Client: The target is the multifunctional methyltransferase subunit TRM112 from Nematocida: MKIFSLLLLQCKKKACRMINYLVPSGCAVTVRAREPSSQDFQFMEAQLDTICAMDLNSNQFILPVILEELRRVCRIDETVGVLPSIQPEEMQKILEANSLEAVLGEERMHELFNVLFGTELDEGALVCTNCNCEYIISNNIVDFVQAEGEV

The starting minibinder is: NDDETPEELISQIYRLIVILIFEYLPEDEQEKYFSKLMKFKTYKDFKDKLEKLSKDKIYSLADILRRLLYSGNPSAESVKEVLNEVFKEIQ

Backbone model:
């Protein structure tokens, strides 16, 4: 499971989908850092709204929360070496400029790329911040199967 | 669902497309589908394109993608079949 996908994933339950995000719990992390190409940066710029997504309940940017949870729970900064630090004020400037690179610069774009696309959750769980449902990560894949077929 | 806005459904369609490409396709197949997605350039352009579809069509696209992801661990073949159909409908 790529870290970027945490910014996109929503709880399976209808009541949670538009108002929450999933946080990692007890996750093992693998780093596959590489040099980003120009196409990789173009893709990141196209994902600006996803990268700068806000949680509707807290009115907070999701990315800083996810990075802090990964640091606290998964010790990702010990594995990655340098975890990008992006302040909420910078994320607001990114939205206003409609450009990641204009605010972050090339070096921080490289760091962000490697965390979002070069860092994976191998094993563990994702927990819904609204209902506390737990979804298991096994072999880099989140299993969304619940007891919905039990009627 | 009848209580979801077109904007919410379009956001879900976009999110599910990206997740299915990144997490459920082999790396050697991802570039093909990202190339199709990147023809829209930005999320705003994607949203503007999909807003031209009927609400029933938007709901149908969101429904097929949600059923694919949330039914379990979808096979790469199933993901390709669904993504090919979805991109056919939105291009």
């Amino acid at each position: 499971m790529k870290i970027f996908s945490l910014l996109l994933l929503q709880c399976k339950k209808k009541a949670c989908r538009m108002i929450n995000y999933l946080v990692p719990s007890g996750c093992a992390v693998t780093v596959r850092a590489r040099e980003p190409s120009s196409q990789d940066f173009q893709f990141m710029e196209a994902q600006l709204d996803t990268i700068c997504a806000m949680d509707l309940n807290s009115n907070q940017f999701i990315l800083p929360v996810i990075l802090e949870e990964l640091r606290r729970v998964c010790r990702i900064d010990e594995t990655v070496g340098v975890l990008p630090s992006i302040q909420p004020e910078e994320m607001q400037k990114i939205l206003e400029a409609n450009s990641l690179e204009a605010v972050l610069g090339e070096e921080r774009m490289h760091e962000l790329f490697n965390v979002l696309f070069g860092t994976e959750l191998d094993e563990g769980a994702l927990v819904c911040t609204n209902c506390n449902c737990e979804y298991i990560i096994s072999n880099n894949i989140v299993d969304f199967v619940q007891a919905e077929g039990e009627v | 669902n009848d209580d979801e806005t077109p904007e919410e459904l379009i956001s879900q369609i976009y999110r599910l497309i990206v997740i299915l490409i990144f997490e459920y396709l082999p790396e050697d197949e991802q570039e093909k589908y990202f190339s199709k997605l990147m023809k829209f350039k930005t999320y705003k352009d994607f949203k503007d394109k999909l807003e031209k579809l009927s609400k029933d069509k938007i709901y149908s696209l969101a429904d097929i993608l949600r059923r694919l992801l949330y039914s379990g661990n979808p096979s790469a073949e199933s993901v390709k079949e669904v993504l090919n159909e979805v991109f056919k409908e939105i291009q």

Consultant: Every structure and outcome here is computed rather than measured, with each substitution judged by how a model rates the predicted interface.

Client: The first step is E23->P. The binder's E23, in helix 1, lies against the target's M1 and S5 and hydrogen-bonds to S5 and the backbone of K2. What happens?

Consultant: The variant is far less likely to bind, by the model, which cannot place it reliably. Proline cannot make those side-chain hydrogen bonds and may also distort the helix. The starting design remains the incumbent.

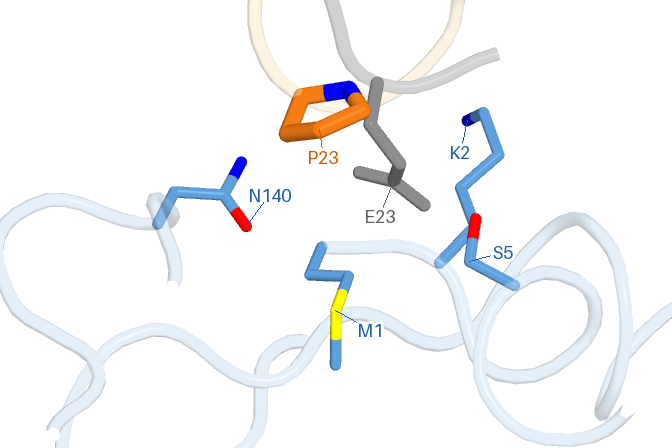
E23->P beside the target's M1, K2 and S5, with the old side chain gray, the new one orange and target residues blue. Dashes in these pictures mark polar contacts in a single prediction; a bond that most other predictions lack is treated as absent in the text.

Client: What about F22->M with E23->D? The binder's F22 rests against the target's K2, F4, F43 and F117, next to E23's hydrogen bonds.

Consultant: The pair is predicted to boost binding and becomes the incumbent. M22 keeps K2, F4 and F117 but gives up F43, while D23 retains both the hydrogen bonding and the M1 contact. A flexible methionine and a shorter acid may fit more comfortably, though neither can be credited alone.

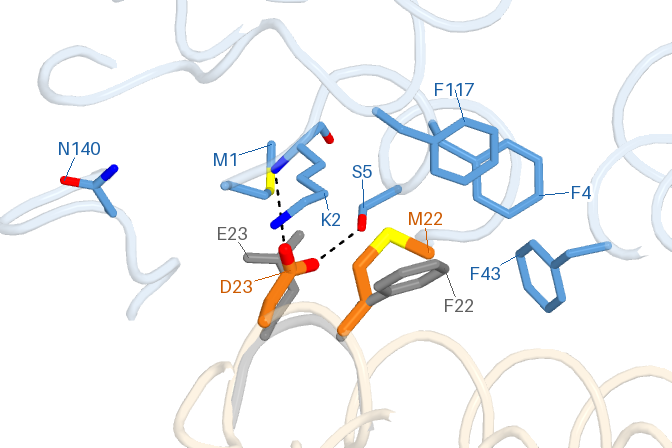
F22->M and E23->D with the target's M1, K2, F4, S5, F43 and F117.

Client: And M22->E, replacing the methionine that touches the target's K2, F4 and F117?

Consultant: It scores far below the incumbent. E22 forms a salt bridge and a backbone hydrogen bond with K2 but loses F4, and the binder's Y24 loses its hydrogen bond to the target's V142. The salt bridge probably cannot repay the cost of putting a charge against an aromatic patch.

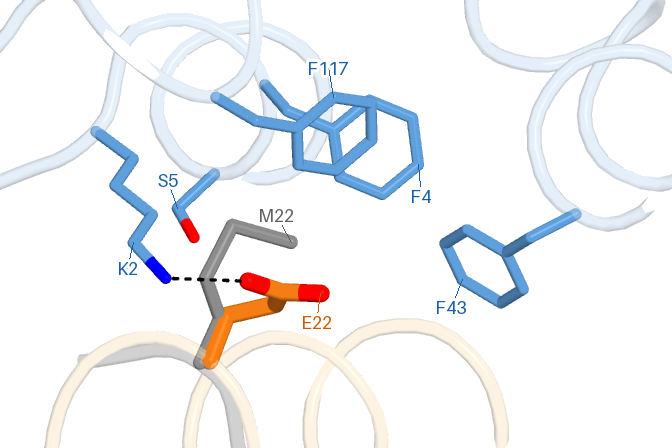
M22->E among the target's K2, F4, S5, F43 and F117.

Client: Next come D23->K and F34->M. D23 hydrogen-bonds to the target's K2 and S5, and F34, in helix 2, leans on the target's F43.

Consultant: Together they are expected to hurt badly, and no dependable bound arrangement emerges. Lysine cannot accept hydrogen bonds as aspartate does, and it brings positive charge near K2. That is a plausible cause, but losing the ring at 34 could also contribute.

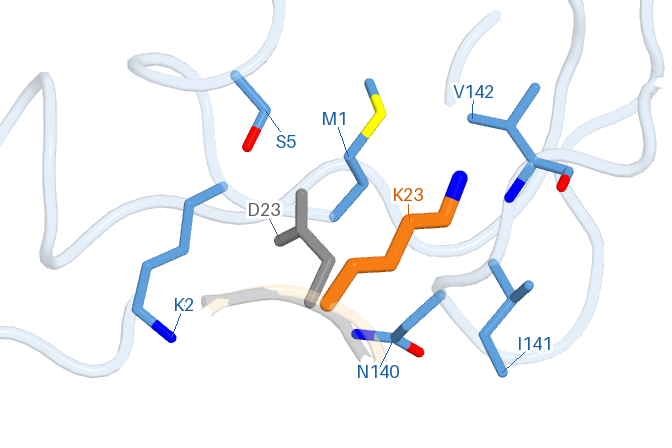
D23->K, overlaid on the earlier design's pose, near the target's M1, K2 and S5.

Client: How does I19->V fare? This helix 1 isoleucine sits against the target's L8 and L9.

Consultant: The design is more likely to bind, by the model, so V19 joins M22 and D23 in the incumbent. Valine touches the same leucines, which leaves the gain unexplained by the contacts. Perhaps the smaller side chain lets the helix settle more easily.

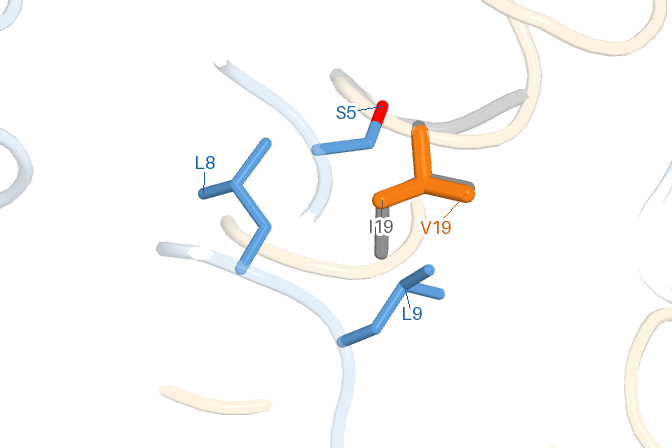
I19->V beside the target's S5, L8 and L9.

Client: Now take M38->F with Y43->F. The binder's M38, in helix 2, meets the target's F43 and A46, and its Y43, in helix 3, meets the target's D49.

Consultant: This is predicted to diminish binding, and both are dropped. F38 keeps the target's F43 but loses A46, and the new phenylalanine at 43 only grazes D49. A rigid ring may fit less well than methionine, or the tyrosine hydroxyl may suit the acidic neighbor; this step cannot separate them.

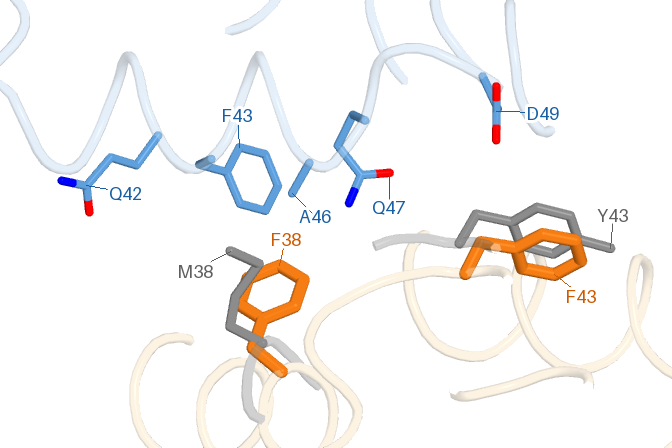
M38->F and Y43->F with the target's F43, A46 and D49.

Client: What of K55->Y, in helix 4, where the lysine has no lasting contact with the target?

Consultant: It scores about level with the incumbent and is not kept. Tyrosine does not engage the target either, so its ring presumably has nothing to offer here.

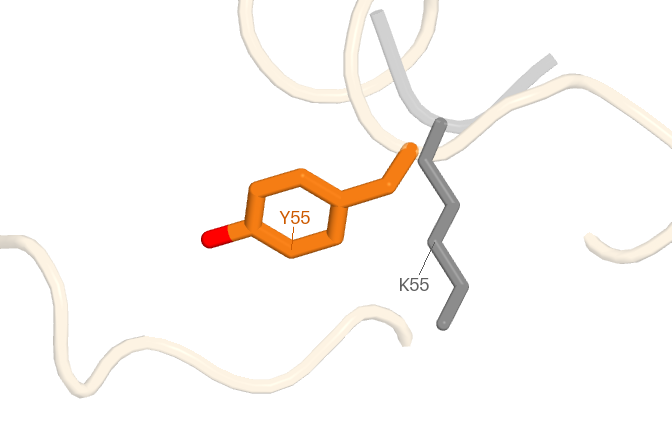
K55->Y, with no target residue near enough to show.

Client: And D63->E? That helix 4 aspartate also makes no regular contact.

Consultant: Predicted binding is essentially unchanged, so D63 stays. Glutamate preserves the charge and still does not engage the target. The binder's R15 picks up a contact with the target's Q10, to no evident benefit.

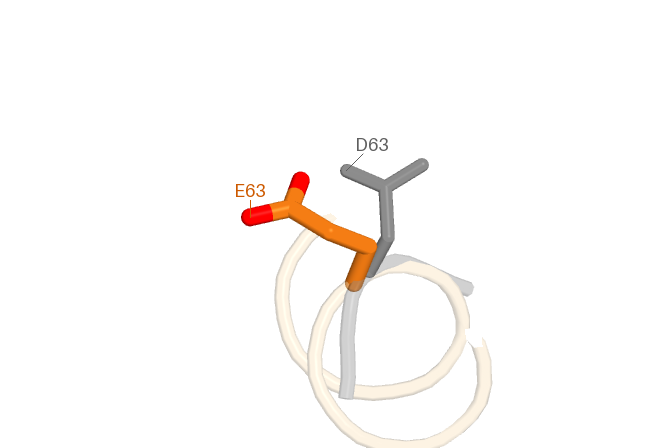
D63->E, with no target residue within the close-up.

Client: The next step is R15->Y. In helix 1, the arginine lies along the target's L8 and hydrogen-bonds to the backbone of L7 and L8.

Consultant: Binding is predicted to diminish sharply. Tyrosine still touches L8, but the hydrogen bonds vanish. Arginine's long side chain can donate to backbone carbonyls at the end of a helix, a job this ring apparently cannot take over.

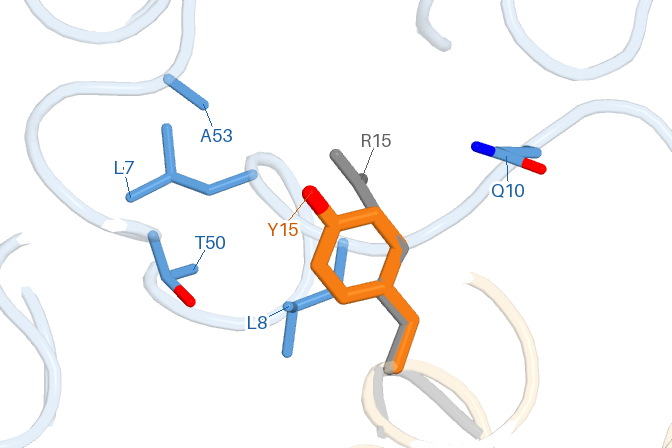
R15->Y near the target's L7, L8 and Q10.

Client: What does S71->G do? The serine, in helix 4, just brushes the target's V145.

Consultant: It is expected neither to help nor to hurt, and the incumbent stands. Glycine brushes V145 too, suggesting that the serine hydroxyl contributes little at this edge.

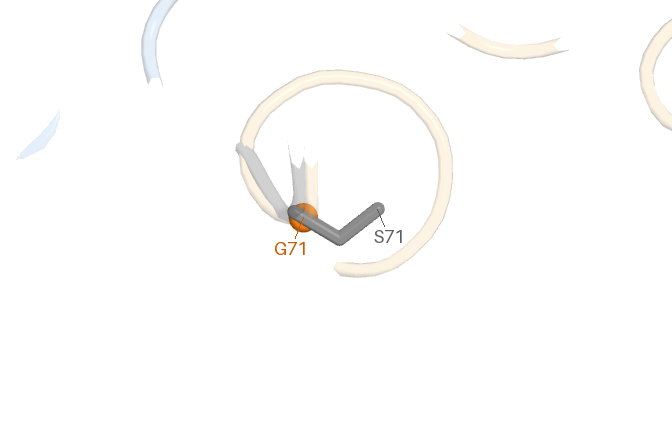
S71->G, shown without target residues because none is close enough.

Client: How about L69->W, where the helix 4 leucine rests on the target's F144?

Consultant: By the model, that variant is much less likely to bind. Tryptophan reaches L9 as well as F144, and the binder's M22 gains a backbone hydrogen bond to the target's K2. However, the binder's Y70 loses its hydrogen bond to the backbone of the target's Q10. The bulky ring may shift its neighbors, so extra contact need not mean a better fit.

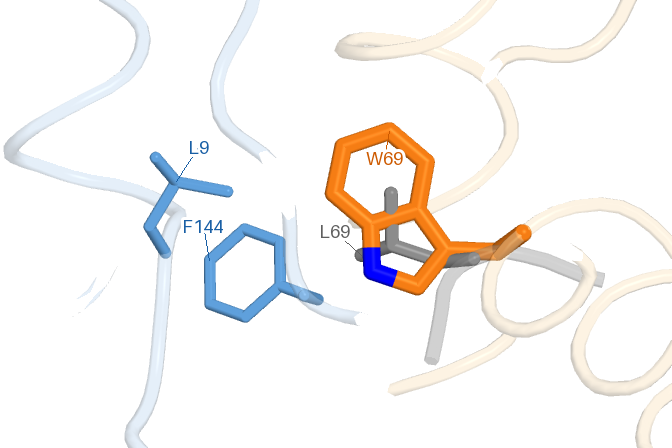
L69->W against the target's L9 and F144.

Client: Suppose R15->F replaces the arginine that hydrogen-bonds to the target's L7 and L8 backbone?

Consultant: It scores far below the incumbent. Like tyrosine, phenylalanine keeps only the contact with L8. This supports the inference that nonpolar contact cannot replace those hydrogen bonds.

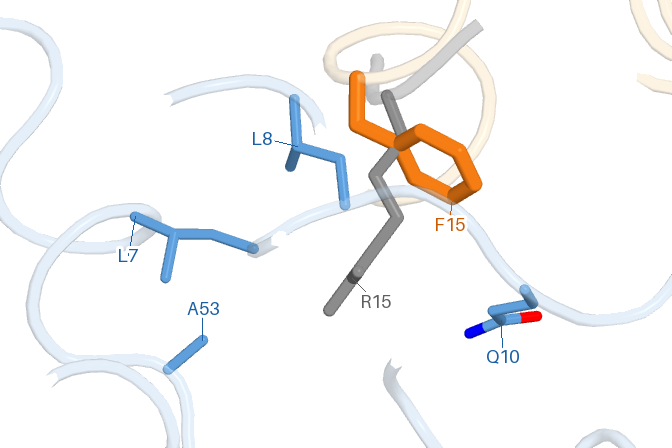
R15->F beside the target's L7, L8, Q10 and A53.

Client: Then E8->Q with N84->D? The binder's E8, in helix 1, touches the target's M18, while N84, in helix 5, has no persistent contact.

Consultant: The pair makes little difference to predicted binding and is not adopted. Q8 only skims M18, and D84 stays out of the interface. Neither position seems sensitive to charge, although opposing effects could cancel.

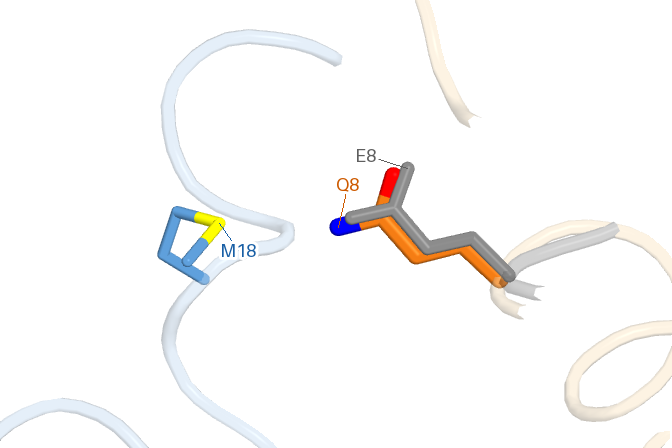
E8->Q next to the target's M18.

Client: Returning to the leucine on the target's F144, what about L69->M?

Consultant: That scores on a par with the incumbent, which keeps its leucine. Methionine maintains the F144 contact, and the binder's Y70 keeps its hydrogen bond. Taken with tryptophan, this suggests room for a medium-sized nonpolar side chain but not a very large one.

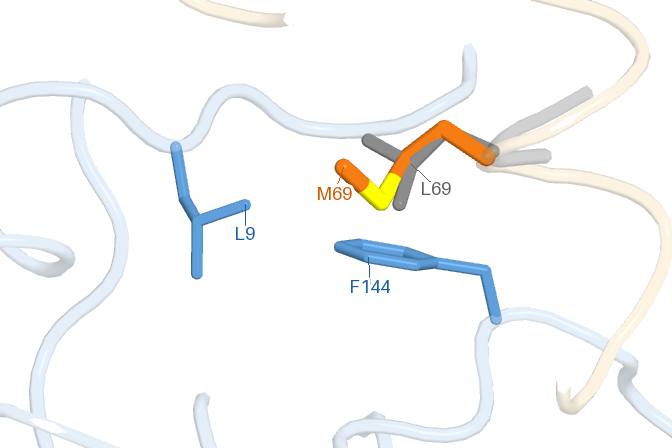
L69->M with the target's L9 and F144.

Client: And E8->Y alone, replacing the glutamate against the target's M18?

Consultant: The design is about as likely to bind as before, by the model, so E8 remains. Tyrosine trades M18 for a hydrogen bond to the target's Q10 and contact with R17. This position appears to accept different partners without much consequence.

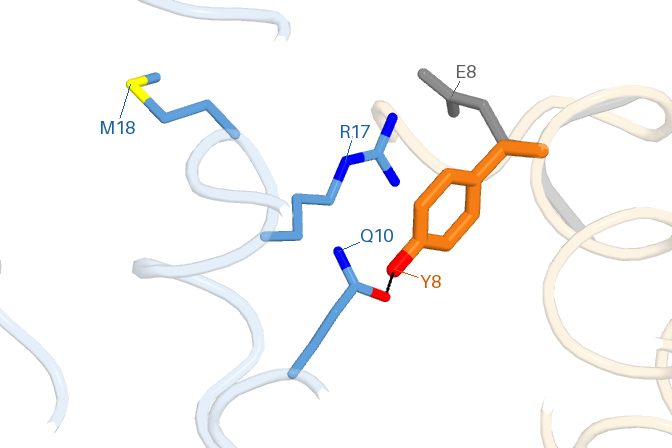
E8->Y near the target's Q10, R17 and M18.

Client: Consider D23->Y with T42->L. D23 touches the target's M1 and hydrogen-bonds to K2 and S5, while T42, in a binder loop, scarcely reaches the target's A46.

Consultant: The combination is expected to hurt greatly, and the model finds no convincing placement. T42->L may share the blame. Still, every variant lacking an acid at 23 loses a reliable pose, which points to the carboxylate as an anchor.

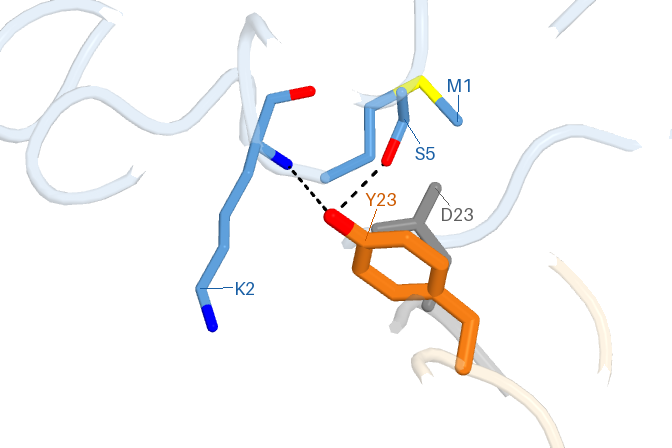
D23->Y beside the target's M1, K2 and S5.

Client: What about D2->S with Q12->A? The binder's D2, in the opening loop, grazes the target's K14, and Q12, in helix 1, hydrogen-bonds to the target's Q10.

Consultant: Predicted binding hardly moves, and the incumbent is retained. Neither new residue holds a contact, but the binder's R15 now hydrogen-bonds to Q10. That may compensate, or Q12's bond may simply matter little.

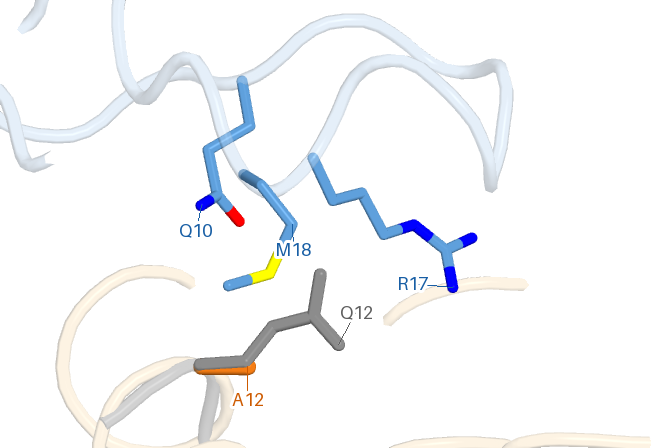
Q12->A with the target's Q10, R17 and M18.

Client: And R15->D, reversing the charge of the residue that hydrogen-bonds to the target's L7 and L8 backbone?

Consultant: It is predicted to diminish binding, though less severely than the aromatic substitutions. Aspartate touches L8 but cannot donate hydrogen bonds to its carbonyl. All the replacements lose that backbone bonding, the likely common cause; the rings may pay an additional price for their shape.

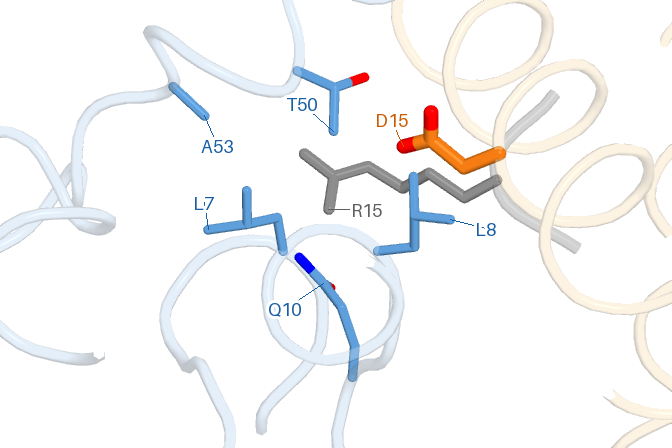
R15->D near the target's L7, L8 and Q10.

Client: Which design comes out best overall?

Consultant: The incumbent carrying I19->V, F22->M and E23->D. It scores far above the starting design, with a confidently predicted interface. Its sequence is: NDDETPEELISQIYRLIVVLIMDYLPEDEQEKYFSKLMKFKTYKDFKDKLEKLSKDKIYSLADILRRLLYSGNPSAESVKEVLNEVFKEIQ

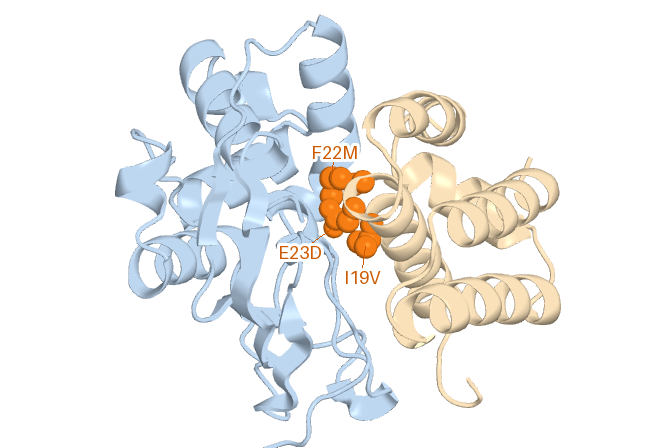
The final complex, with the target pale blue, the binder pale orange and the side chains that differ from the start as orange spheres.

Client: So what does this target want from a binder?

Consultant: The predictions favor a helix 1 that combines polar anchors with modest nonpolar side chains along the target's N-terminal residues. They favor arginine at binder position 15, bonding to the backbone of the target's L7 and L8, and an acid at 23, bonding to K2 and S5. Between these, valine at 19 suits the target's L8 and L9, and methionine at 22 suits its F4 and F117, although that methionine's advantage appears only together with D23.

At binder position 69, leucine or methionine suits the target's F144. The modelled interface also uses the binder's F34 and M38 against the target's F43, Y43 against D49, and hydrogen bonds from Y14, Y24 and Y70 to the target's Q47, V142 and Q10, respectively. None of those binder residues is changed in isolation, so their importance is less certain.

The predictions argue against aromatic rings or aspartate at 15, glutamate at 22, losing the acid at 23, and tryptophan's bulk at 69. The substitutions tried at 2, 8, 12, 55, 63, 71 and 84 make little predicted difference. Overall, the model favors preserving the hydrogen bonds to the target's backbone and a comfortable nonpolar fit over adding bulk.